# Design review: a minibinder for a GntR family regulator

The target is a bacterial GntR family transcriptional regulator.

Target sequence: MKLMQNSGVPIYQQIADSFKTDILAGRYEQGEFLPSIRGLAKDLKISVITTMKAYEQLADEGLITAAQGKGFYVNAQDSEMIKEQHLRKVEESLTDAIAAAEVAGISNDELKGMLEALLEVDK

Starting minibinder: SPEGDELPELLDIRRELREFERKADEAETDEEVEKLIEDLVKELPDPDDEDELERLEKLKEGDVKRNFRIRLAEAIRIANELIRIRQ

Every structure and binding outcome here is computed; nothing was measured.

## The binder's helices and central loop

The first candidate puts leucine in place of Ile13 in helix 1 and tyrosine in place of Ile78 in helix 4. The starting design cannot be placed reliably on the target, so its contacts are unknown. The mutant should bind less avidly than the start, which remains the working design. It too lacks a dependable pose, leaving the loss unexplained.

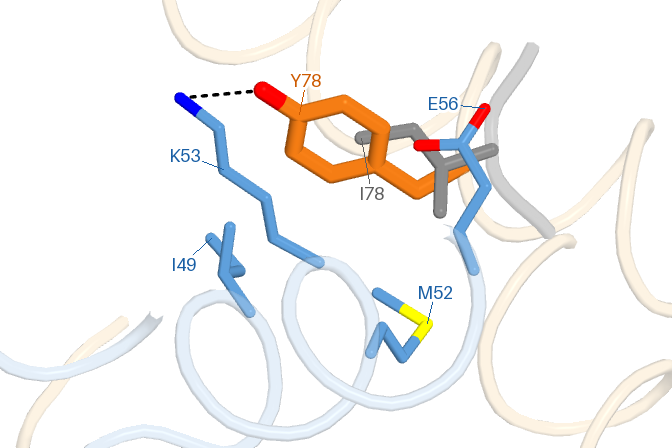
Tyrosine (orange) in place of Ile78 (gray), with target residues Ile49, Met52, Lys53 and Glu56 in blue. Only one of the repeated predictions is pictured each time, with dashes for its possible hydrogen bonds; only those that persist from model to model count as bonds in the text.

Next come tyrosine in place of Leu17 in helix 1 and valine in place of Glu50 in helix 3. Following these mutations, the binder is predicted to bind less tightly. Its placement is too uncertain to suggest why.

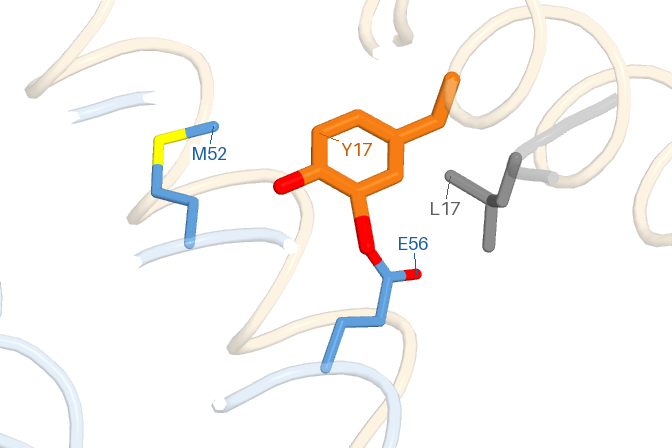
Tyrosine in place of Leu17, old binder overlaid on the new pose, with target Met52 and Glu56.

Introduced alone, methionine in place of Arg77 in helix 4 is a predicted setback for binding. It removes a positive charge, but no reliable contacts show why that matters.

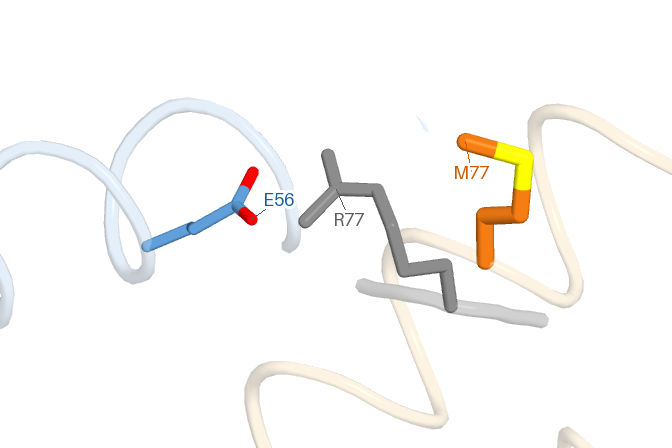
Methionine in place of Arg77, with target Glu56.

With glutamate in place of Asp12 in helix 1 and isoleucine in place of Pro45 in the central loop, binding is likely to be comparable. A pose does emerge, with Ile45 resting against target Ser47 and Glu12 grazing target Arg38, but the pair is not kept.

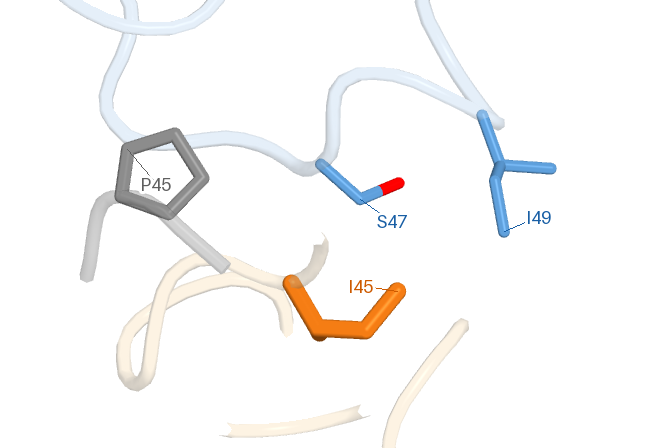
Isoleucine in place of Pro45, old binder overlaid on the new pose, with target Ser47 and Ile49.

The mutant with histidine in place of loop residue Asp46 and methionine in place of Ala75 in helix 4 should bind much as the working design does. Its position on the target is unresolved, and both mutations are dropped.

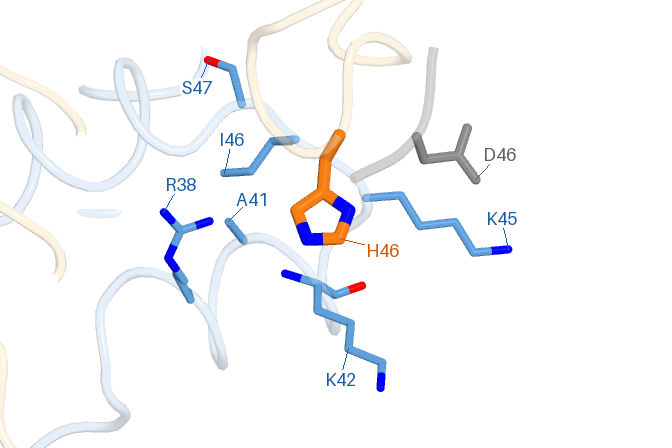
Histidine in place of Asp46, with target residues including Lys45, Ile46 and Ser47.

Another candidate has arginine in place of Leu44 in helix 2 and aspartate in place of Glu74 in helix 4. It is expected to bind about as tightly as the working design. No trustworthy contacts appear, and it is set aside.

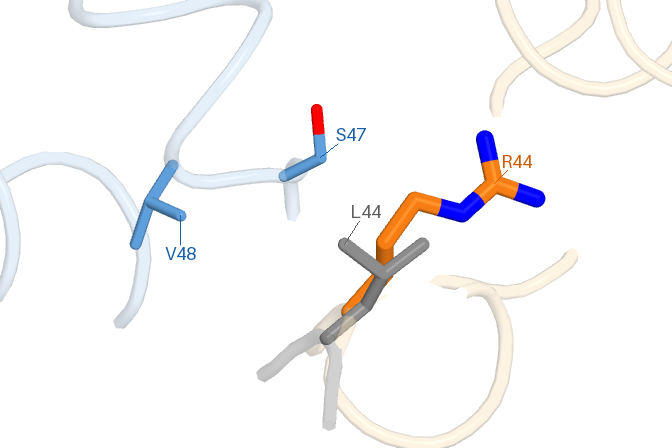
Arginine in place of Leu44, with target Ser47 and Val48.

Introduced together, arginine in place of Ile13 and serine in place of Pro45 are a modelled setback. Both make nonpolar positions polar, but without a settled pose the cause stays open.

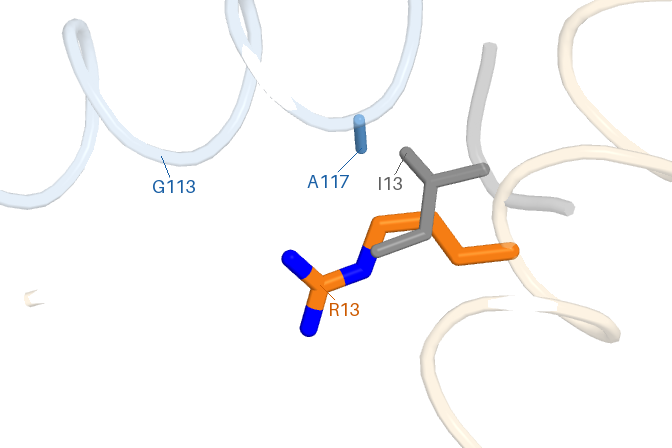
Arginine in place of Ile13, old binder overlaid on the new pose, with target Gly113 and Ala117.

If valine goes in place of Pro45 and alanine in place of Arg86 in helix 4, binding is likely to be far better. This becomes the working design. Val45 sits against target Ser47, and Ala86 forms a backbone hydrogen bond with target Gln68. Losing proline may free the loop, and losing arginine may let the helix approach. Neither earns sole credit, and the earlier isoleucine and serine candidates suggest that removing proline is no guarantee.

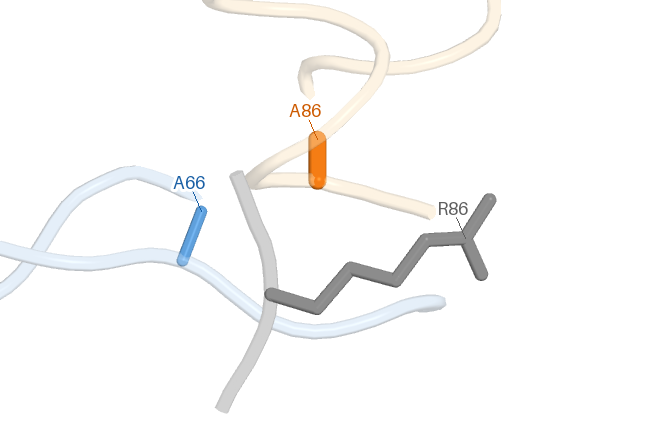
Alanine in place of Arg86, old binder overlaid on the new pose, with target Ala66.

## Helix 4 and the target helix around Ile49

The next candidate has glutamine in place of Asp48, a loop residue salt-bridged to target Lys45, and tryptophan in place of Ile78, which lies against target Met52, Lys53 and Glu56. It should bind less avidly than the working design. Gln48 still touches the lysine but cannot pair charges, while Trp78 trades target Met52 for Ile49. Salt bridges from binder Glu74 and Arg77 also disappear. Tyrosine at 78 accompanied a loss too, so large rings may fit poorly here, though neither was tested alone.

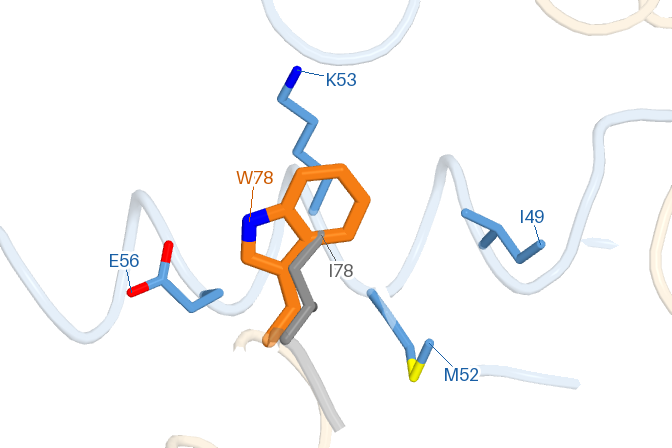
Tryptophan in place of Ile78, with target Ile49, Met52, Lys53 and Glu56.

Tyrosine goes in place of Arg71, a helix 4 residue that only brushes target Ile49. Following this mutation, the binder is predicted to bind more tightly, and Tyr71 joins the working design. Its ring lies against that isoleucine, probably a better partner for a hydrophobic side chain than charged arginine. Elsewhere, binder Glu9 gains hydrogen bonds to the backbone of target Ile37 and Arg38, while binder Glu74 loses its salt bridge to target Lys53.

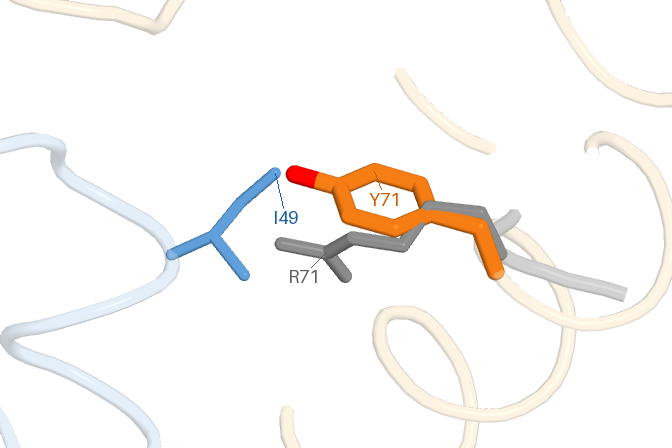
Tyrosine in place of Arg71, with target Ile49.

## The binder's N-terminus and the target loop around Phe72

Asparagine goes in place of Asp5, a loop residue that touches target Gly69 and hydrogen-bonds to its backbone. The change is computed to be neutral and is not kept. Asn5 retains the contact without the bond, and binder Ala86 loses its bond to target Gln68, suggesting that neither bond is essential.

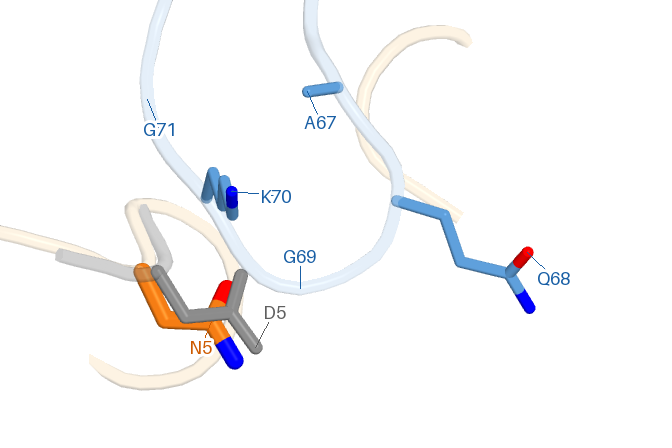
Asparagine in place of Asp5, with target Ala67 through Gly71.

Binder Leu10, in helix 1, rests on target Phe72. If tyrosine takes its place, binding is likely to be far poorer. Tyr10 still meets the phenylalanine, but binder Gly4, Asp5 and Glu6 each lose a target contact, and binder Glu81 comes near the like-charged target Asp60. The larger, more polar ring may wedge the N-terminus out of position.

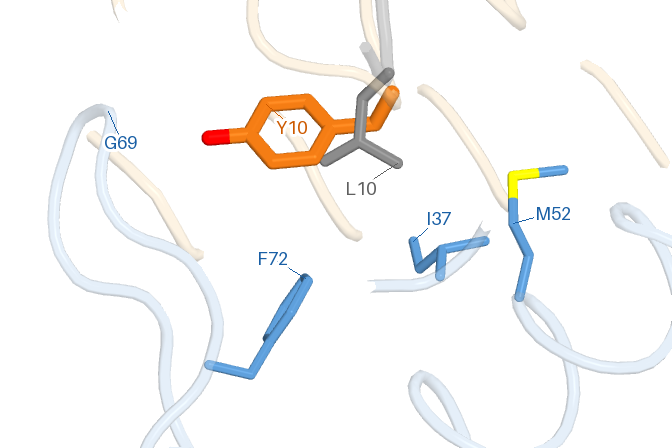
Tyrosine in place of Leu10, with target Ile37, Met52, Gly69 and Phe72.

Aspartate in place of Glu6 comes with lysine in place of Glu54. In helix 1, Glu6 touches target Ser36, Gly71 and Phe72 and bonds to the backbones of Ile37 and Lys70; in helix 3, Glu54 skims target Asn6. The mutant should bind about as the working design does, and is not kept. Asp6 retains the bond to target Ile37 but loses that to Lys70, while Lys54 hydrogen-bonds to target Asn6. Gains and losses, here and elsewhere, may cancel.

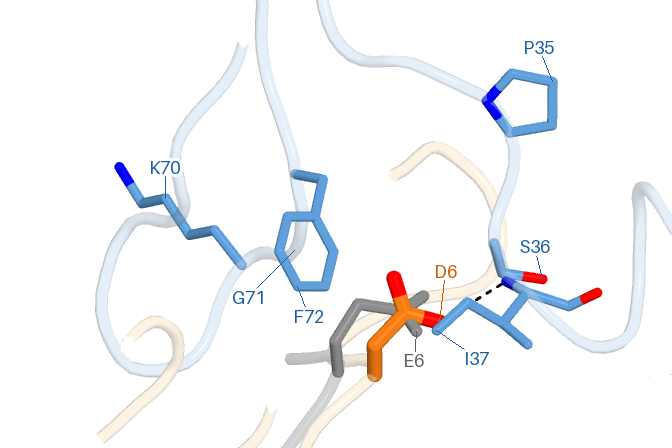
Aspartate in place of Glu6, with target residues including Ser36, Ile37, Lys70 and Phe72.

Alanine in place of Glu6 comes with glycine in place of Asp46, which leans on target Lys45 and Ile46. Following these mutations, tighter binding is expected, and both enter the working design. Ala6 gives up target Ser36 and Ile37 but keeps the Lys70 backbone bond and contact with Gly71 and Phe72. Binder Gly46 and Asp48 gain backbone bonds to target Ile46 and Lys45, respectively. Glycine's flexibility may let the loops align, although its share of the gain is not isolated.

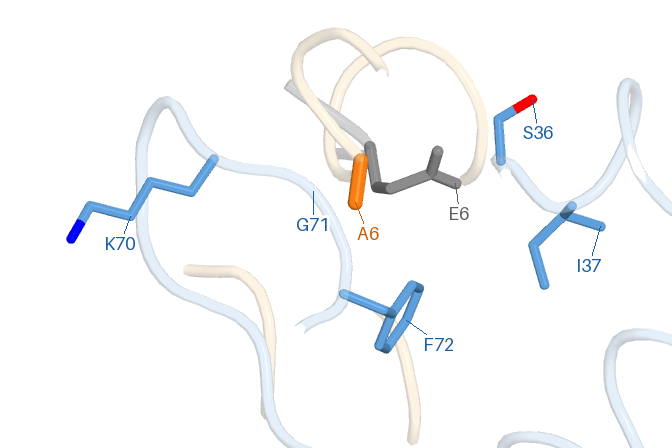
Alanine in place of Glu6, with target Ser36, Ile37, Lys70, Gly71 and Phe72.

## The C-terminal half of helix 4

Leucine goes in place of Ala86, whose backbone bonds to target Gln68. Introduced into this binder, it is a predicted setback. Leu86 touches target Ala66, Gly69, Gly71 and Phe72, and its backbone bond moves to Gly69, but binder Gly4 and Gly46 lose theirs. Bulk here may disturb the wider fit, consistent with the earlier gain when arginine was removed.

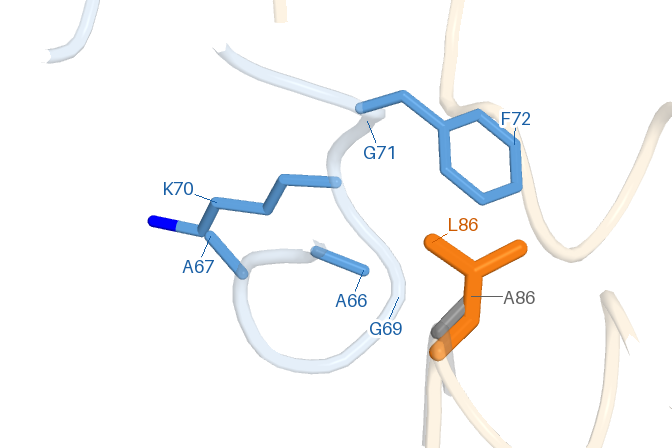
Leucine in place of Ala86, with target residues including Ala66, Gly69, Gly71 and Phe72.

Binder Arg77 forms a salt bridge with target Glu56. If alanine takes its place, binding is likely to be comparable, and arginine stays. Ala77 makes no lasting target contact, and binder Glu50 loses its bond to target Asn6. The bridge seems dispensable, so methionine's earlier setback may reflect that side chain or the different background.

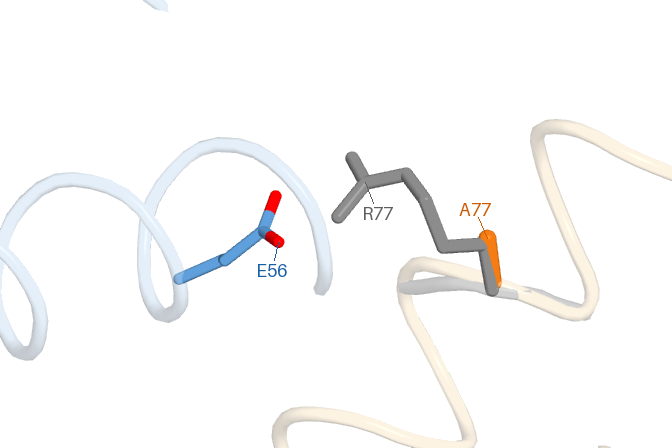
Alanine in place of Arg77, with target Glu56.

## The whole interface

The best design carries Ala6, Val45, Gly46, Tyr71 and Ala86. It has a confidently modelled interface and is predicted to bind far better than the start.

Final sequence: SPEGDALPELLDIRRELREFERKADEAETDEEVEKLIEDLVKELVGPDDEDELERLEKLKEGDVKRNFRIYLAEAIRIANELIRIAQ

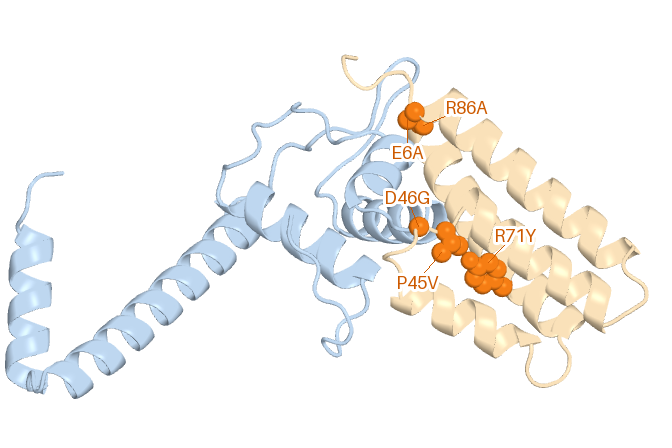
The final complex, target pale blue and binder pale orange, with side chains that differ from the start as orange spheres.

The predictions favor hydrophobic cover for the target's helices: an aromatic ring at binder position 71 against target Ile49, and aliphatic side chains at 13, 78 and 82 around target Met52. Leucine at 10 suits target Phe72, while binder Glu9 and Glu16 supply polar contacts at target Arg38.

They also favor close backbone pairing with the target's loops, seen with alanine at binder positions 6 and 86 and with valine and glycine at 45 and 46, although these arrived in paired mutations. Salt bridges from helix 4 appear less important. The changes to avoid are tyrosine at 10, bulk at 86 and, less certainly, large rings at 78 or loss of the acid at 48.